# Antibody Fv variants against a Tepidibacter biotin-requiring enzyme

The starting design is an antibody Fv directed at a biotin-requiring enzyme from Tepidibacter, possibly just one domain of it.

Target sequence: MIKKFNVKVNGISYEVEVEEIKENVQIKDIKTDSEKIIPKQEAKSQVNNNLSVSQGGNSIKAPMPGTINDIKVNQGDKVKKGQVLIILEAMKMENEIMAPSDGTVESINVSKGSSVNAGDVLIVLK

Starting design: VH: QVQLVQSGAEVKKPGASVKVSCKAFGYTFTNYPIHWVRQAPGQGLEWVGWINPKNGVANYAQKFQGRVTMTRDTSISTAYMELSRLRSDDTAVYYCARLDTKLQARDIWGQGTMVTVSS VL: DIQMTQSPSSVSASVGDRVTIACRASESISYILNWYQQRPGKAPQLLIYAASNLASGVPSRFSGSGSGTDFTLTINSLQPEDFATYYCQQYRGGPYTFGGGTKLEIK

The structures and binding changes described here are a computational model's predictions, not observations. Numbering is sequential along each chain; binder residues carry VH or VL, and all others belong to the target.

CDR-H1 and CDR-H2 gather around the target stretch from Asn74 to Asp77. CDR-H3 reaches from Asn74 across to Asp70, Ile108, Ser111 and Lys112, while VL touches Asn109 and Gln75. This design is the first parent sequence, meaning the best so far, from which each variant is made.

## 1. VH H35A/T101A and VL Y31D

VH His35 hydrogen-bonds to target Gln75, VH Thr101 packs against and hydrogen-bonds to Asn74, and VL Tyr31 grazes Ser115.

Together, the replacements are expected to weaken binding greatly. No reliable pose emerges. Alanine side chains cannot hydrogen-bond, so losing partners for two adjacent target amides is a plausible cause.

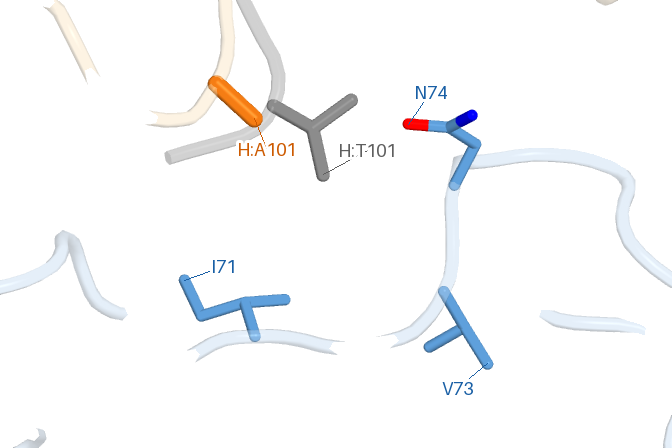
VH T101A overlaid on the parent pose near Ile71, Val73 and Asn74, with the old side chain gray, the new one orange and target residues blue. These views use one predicted model apiece and draw its polar contacts as dashes; the text goes by what most predictions agree on, which may be fewer bonds.

## 2. VH N31S/N52H

VH Asn31 hydrogen-bonds through its backbone to target Asn74. In CDR-H2, VH Asn52 rests on Gly76 and hydrogen-bonds to Asp77 and the Gln75 backbone.

One would expect this variant to bind much more weakly than the parent sequence. Its placement is uncertain, but a histidine ring may fit poorly where the compact asparagine bridges target backbone and side chain.

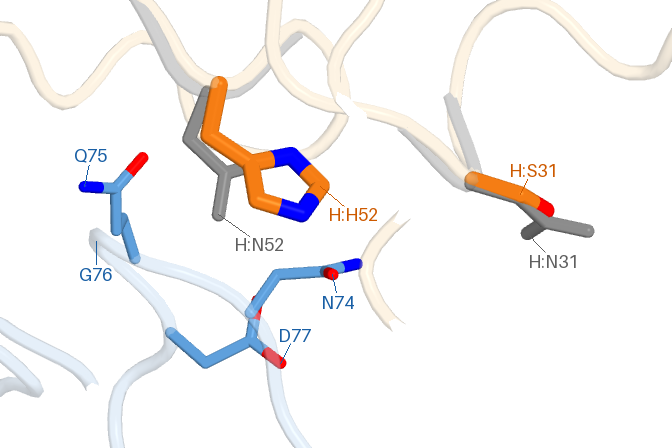
VH N31S/N52H overlaid on the parent pose beside target Asn74 through Asp77.

## 3. VH Y32H and VL Y31F

Both tyrosines make only glancing contact, VH Tyr32 with target Asn74 and VL Tyr31 with Ser115.

What the pair does, basically, is leave predicted binding about as it was. VH His32 still skims Asn74, and VL Phe31 settles against Ser114. Neither hydroxyl seems important in this pose, and the parent sequence is kept.

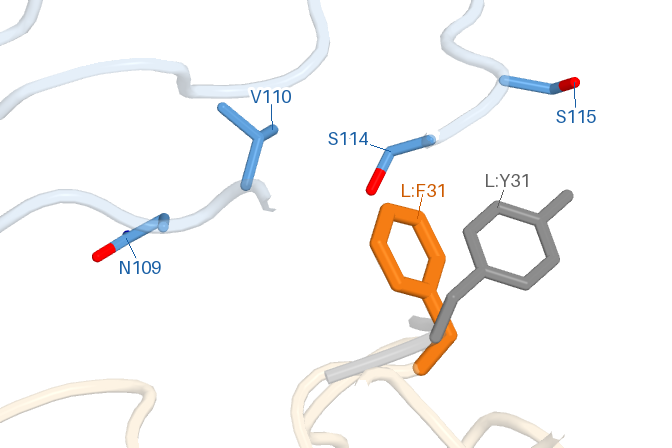
VL Y31F with target Asn109, Val110, Ser114 and Ser115.

## 4. VH N55A/T101N and VL Y91Q

VH Asn55 hydrogen-bonds to the target Gly76 backbone, VH Thr101 holds Asn74, and VL Tyr91 brushes Ile108.

The variant probably binds worse, according to the model. VH Asn101 keeps the Asn74 contacts and adds hydrogen bonds to the Ile71 and Val73 backbones, but VH Ala55 and VL Gln91 scarcely reach the target. VH Val57 also stops packing against Gly76, and VL Arg92 loses its backbone bond to Asn109. These losses may outweigh the new bonds.

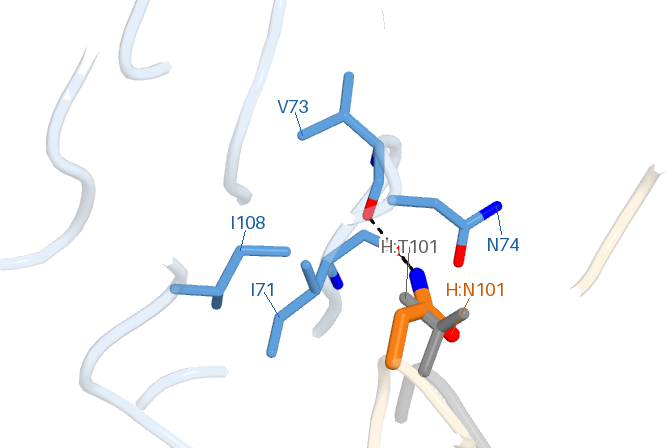
VH T101N with target Ile71, Val73, Asn74 and Ile108.

## 5. VH T101R/Q104Y and VL Y96S

In CDR-H3, VH Thr101 hydrogen-bonds to target Asn74 and VH Gln104 lies against Ile108. In CDR-L3, VL Tyr96 hydrogen-bonds to Gln75.

When it comes to this combination, predicted binding gets much worse, and the complex has no dependable arrangement. Arginine and tyrosine could crowd CDR-H3, while serine is probably too short to reach Gln75.

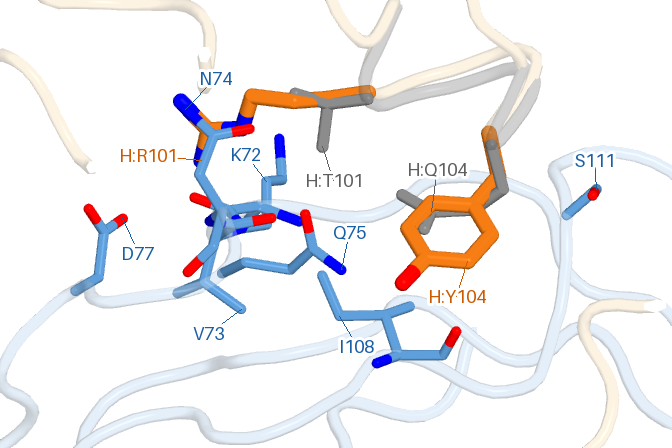
VH T101R/Q104Y overlaid on the parent pose near target Asn74, Gln75, Ile108 and Ser111.

## 6. VH P33Q/W50L/T101V

VH Pro33 and VH Thr101 both sit against target Asn74, and VH Trp50 covers Gln75 and Gly76.

This set is expected to weaken binding sharply. The model cannot place the Fv with confidence. Leucine may be a poor substitute for a flat ring lying over glycine, and valine matches threonine's shape but lacks its hydrogen-bonding hydroxyl.

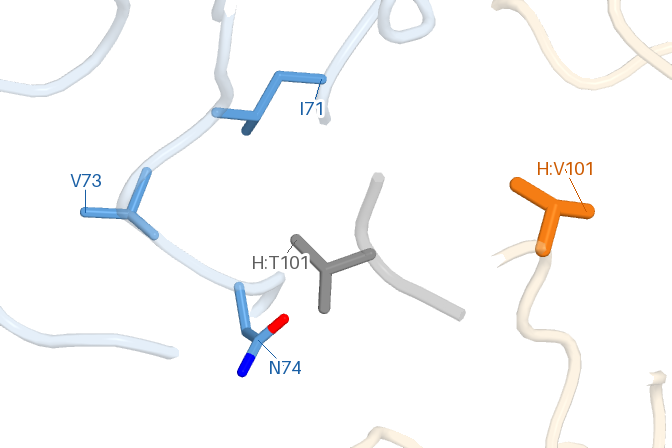
VH T101V overlaid on the parent pose near target Ile71, Val73 and Asn74.

## 7. VH N31S/Y32I/T101L

All three positions face target Asn74: VH Asn31 bonds through its backbone, VH Tyr32 touches lightly, and VH Thr101 both packs and hydrogen-bonds.

One would expect far weaker binding than with the parent sequence. There is no trustworthy pose to inspect, though placing two aliphatic side chains by the Asn74 amide could leave it short of polar partners.

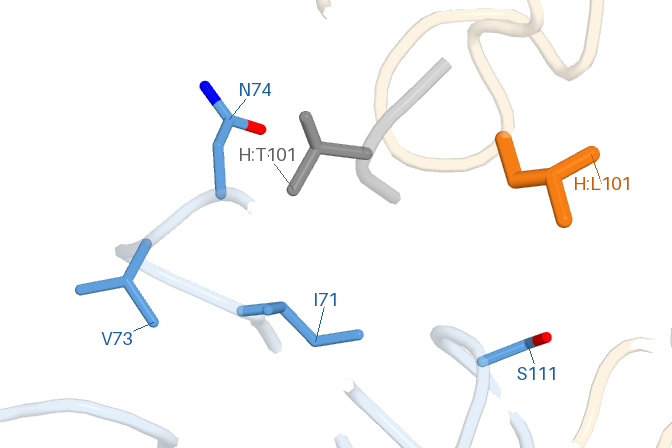
VH T101L overlaid on the parent pose near target Ile71, Val73, Asn74 and Ser111.

## 8. VH Q104S and VL Y31F

VH Gln104 leans on target Ile108, while VL Tyr31 just reaches Ser115.

What these replacements do is reduce predicted binding steeply, leaving the pose unresolved. Since VL Y31F is tolerated in variant 3, suspicion falls on a serine too short to cover Ile108, although that replacement is not tested alone.

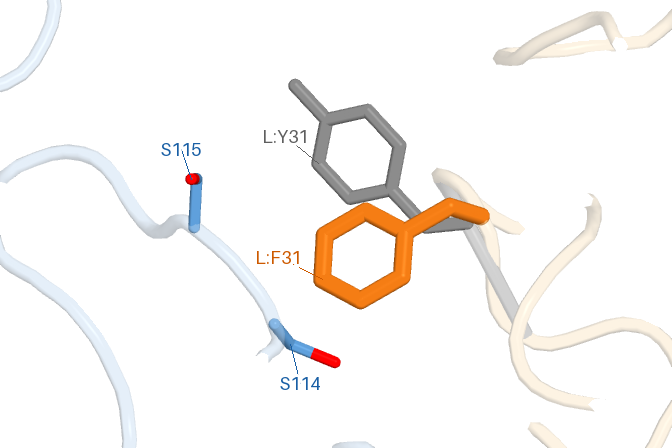
VL Y31F overlaid on the parent pose beside target Ser114 and Ser115.

## 9. VH T101V/Q104G and VL Y96W

VH Thr101 and VL Tyr96 hydrogen-bond to target Asn74 and Gln75 respectively, and VH Gln104 contacts Ile108.

This variant is predicted to bind worse. It adopts a different pose, with VH Val101 against Met64 and Asn95, VH Gly104 grazing Pro63 and Met64, and VL Trp96 against Met64 and Met91. Exchanging polar anchors for more hydrophobic groups may draw the Fv toward this methionine patch.

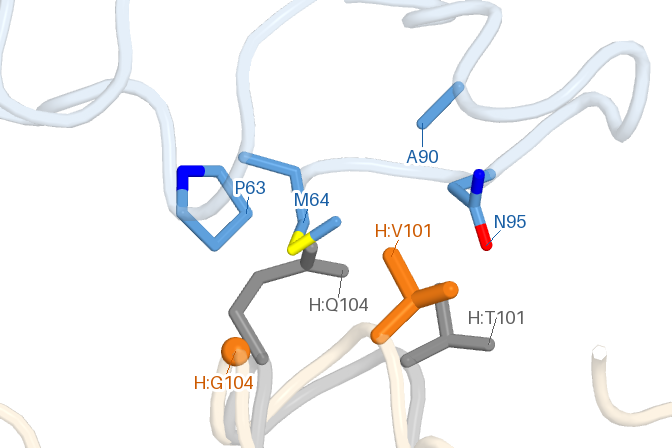
VH T101V/Q104G near target Pro63, Met64, Ala90 and Asn95, with the parent overlaid on the variant's pose.

## 10. VH N31S/P33N

In CDR-H1, VH Asn31 makes a backbone hydrogen bond to target Asn74, and VH Pro33 packs against the same residue.

With this pair, predicted binding gets much better, and the variant becomes the parent sequence. VH Ser31 keeps the backbone bond. VH Asn33 retains the packing and adds a hydrogen bond to the Gln75 backbone, which proline cannot donate. That bond plausibly helps, though the two replacements are not separated.

The gain comes despite three lost hydrogen bonds: VH His35 to Gln75, VH Lys102 to Ile71, and VL Arg92 to Asn109.

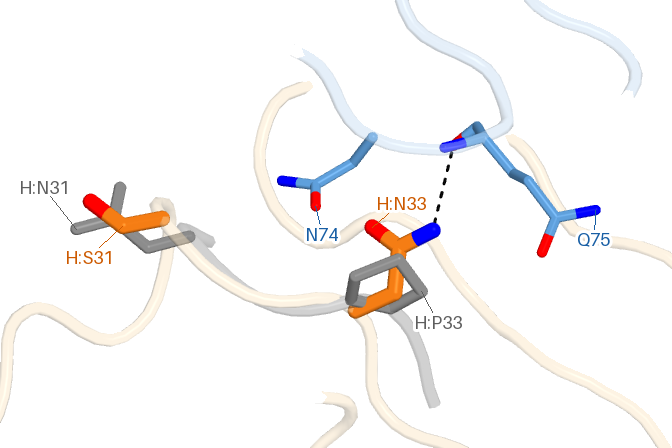
VH N31S/P33N with target Asn74 and Gln75.

## 11. VH N33H and VL G93N

VH Asn33 now engages target Asn74 and the Gln75 backbone, whereas VL Gly93 has no consistent target contact.

The two replacements are expected to weaken binding severely. No convincing complex results. Histidine may miss asparagine's hydrogen-bond geometry, and losing glycine could alter the shape of CDR-L3.

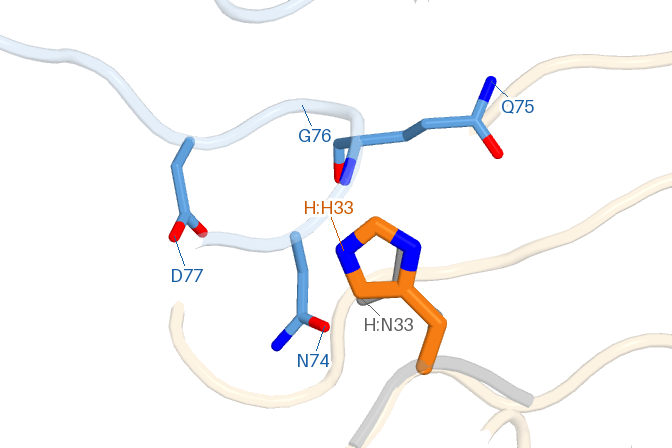
VH N33H overlaid on the parent pose beside target Asn74 through Asp77.

## 12. VH K102Y/L103F

VH Lys102 forms a salt bridge with target Asp70, packs against Lys112 and pairs with it backbone to backbone. The VH Leu103 backbone hydrogen-bonds to Ser111.

One would expect this variant to bind far more weakly than the parent sequence. Both backbone bonds and the Lys112 packing survive, but the salt bridge disappears, as does the parent's packing of VH Thr101 against Ile71. Aromatic bulk apparently cannot stand in for a positive charge beside Asp70.

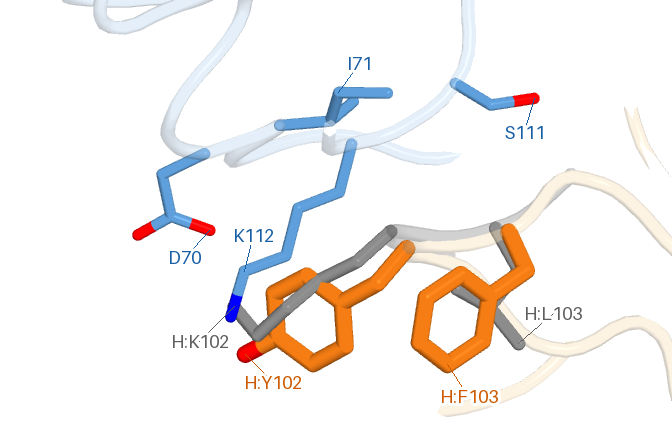
VH K102Y/L103F with target Asp70, Ile71, Ser111 and Lys112.

## 13. VH S31G/N33D/L103S

VH Ser31 and VH Leu103 use their backbones to bond to target Asn74 and Ser111 respectively. VH Asn33 bonds to the Gln75 backbone.

The basic effect is a large drop in predicted binding, with no settled pose. Aspartate lacks asparagine's side-chain donor and brings negative charge near Asp77, which may be unfavorable. Glycine and serine might also loosen their loops.

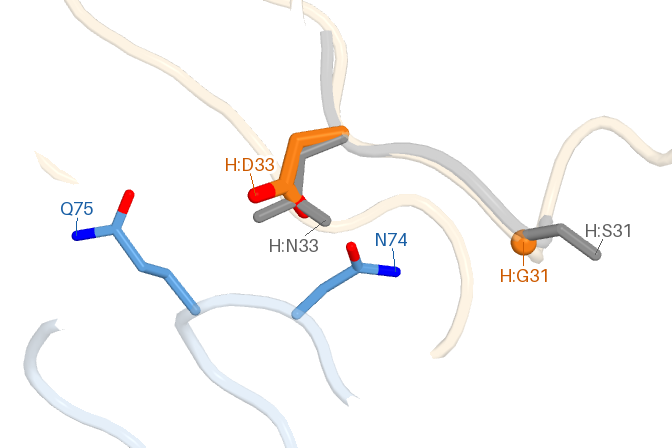
VH S31G/N33D overlaid on the parent pose beside target Asn74 and Gln75.

## 14. VH V57M/L103Q

VH Val57 in CDR-H2 rests on target Gly76, and VH Leu103 bonds through its backbone to Ser111.

The variant probably binds much worse, as modelled. Its position is uncertain, and the parent's contacts do not readily explain so large a loss. Methionine may be too long for the space at Gly76, or leucine may help shape CDR-H3.

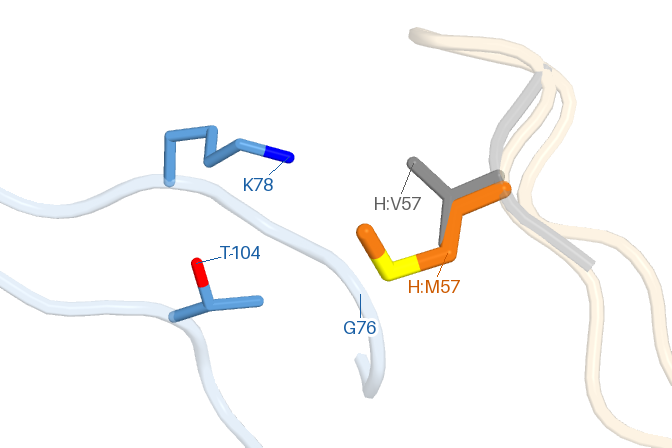
VH V57M overlaid on the parent pose near target Gly76, Lys78 and Thr104.

## 15. VH Q104G and VL I32G/R92K

VH Gln104 packs against target Ile108 and VL Ile32 against Asn109, while VL Arg92 skims Ser107 and Asn109.

As for these replacements, computed binding gets far worse, and the Fv finds no clear seat. The glycines remove side chains from neighboring target residues and add flexibility, either of which could undermine this side of the interface.

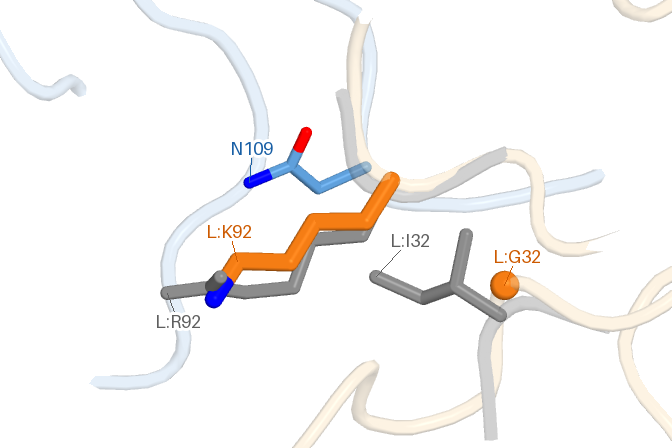
VL I32G/R92K overlaid on the parent pose beside target Asn109.

## 16. VL Y91S/R92K/P95I

In the parent's CDR-L3, VL Tyr91 hydrogen-bonds to target Ser111, VL Arg92 brushes Ser107 and Asn109, and VL Pro95 makes no lasting contact.

This set is expected to improve binding, and it is carried into the parent sequence. The new residues do little directly: VL Lys92 grazes Asn109, and the other two have no stable target partner. However, the pose shifts. VH Lys102 now packs against Asp70, VL Ser30 packs against Asn109, and VL Tyr31 pairs with Asn109 backbone to backbone. A reshaped CDR-L3 may let CDR-L1 settle closer, though no single replacement can be credited.

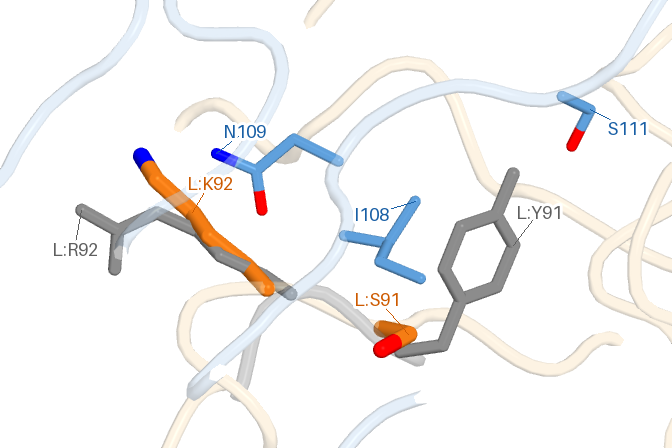
VL Y91S/R92K with target Ile108, Asn109 and Ser111.

## 17. VH N52R/K54D/K102V

VH Asn52 hydrogen-bonds to target Asp77 and the Gln75 backbone. VH Lys54 forms a salt bridge with Asp77, as VH Lys102 does with Asp70.

One would expect much weaker binding than with the parent sequence. No pose is well supported. Neither lysine remains to pair with its aspartate, VH Asp54 probably repels Asp77, and arginine may be too large to replace VH Asn52.

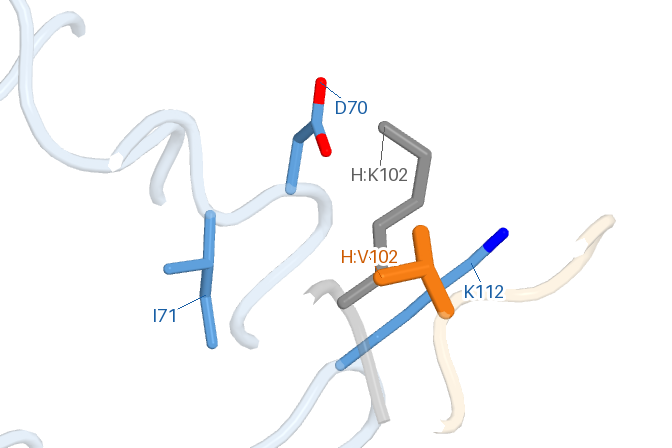
VH K102V overlaid on the parent pose near target Asp70, Ile71 and Lys112.

## The final design and what the target wants

The best design is variant 16, which carries VH N31S/P33N and VL Y91S/R92K/P95I. It is predicted to bind far better than the start, with a confidently modelled interface.

Final design: VH: QVQLVQSGAEVKKPGASVKVSCKAFGYTFTSYNIHWVRQAPGQGLEWVGWINPKNGVANYAQKFQGRVTMTRDTSISTAYMELSRLRSDDTAVYYCARLDTKLQARDIWGQGTMVTVSS VL: DIQMTQSPSSVSASVGDRVTIACRASESISYILNWYQQRPGKAPQLLIYAASNLASGVPSRFSGSGSGTDFTLTINSLQPEDFATYYCQQSKGGIYTFGGGTKLEIK

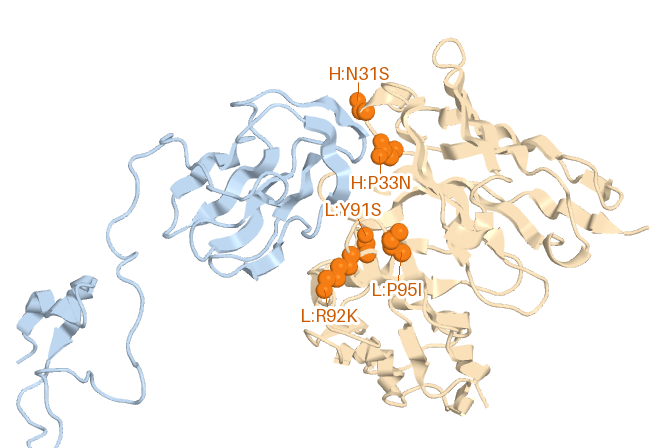
The whole final complex, with the target pale blue, the binder pale orange and side chains that differ from the start as orange spheres.

Around target Asn74 to Asp77, the predictions favor compact polar side chains: asparagine at VH 33, 52 and 55, and threonine at VH 101. VL Tyr96 adds a hydrogen bond to Gln75, while VH Trp50 and VH Val57 cover Gly76. Lysines at VH 54 and 102 suit the negative charges of Asp77 and Asp70.

Along Ile108 to Lys112, the favored design keeps the CDR-H3 backbone bonds and the packing of VH Gln104 and VL Ile32. CDR-L1 sits close, with VL Ser30 on Asn109 and VL Tyr31 lying across Val110 and Ser114 to Val116 while hydrogen-bonding to Asp120 and the Ser115 backbone. VL 91, 92 and 95 appear to offer room for adjusting that fit.

The predictions argue against bulky or purely hydrophobic substitutes for the small polar residues, against shortening the side chains over Ile108 and Asn109, and against removing or reversing the positive charges. Because every variant combines replacements, these preferences for individual positions remain inferences.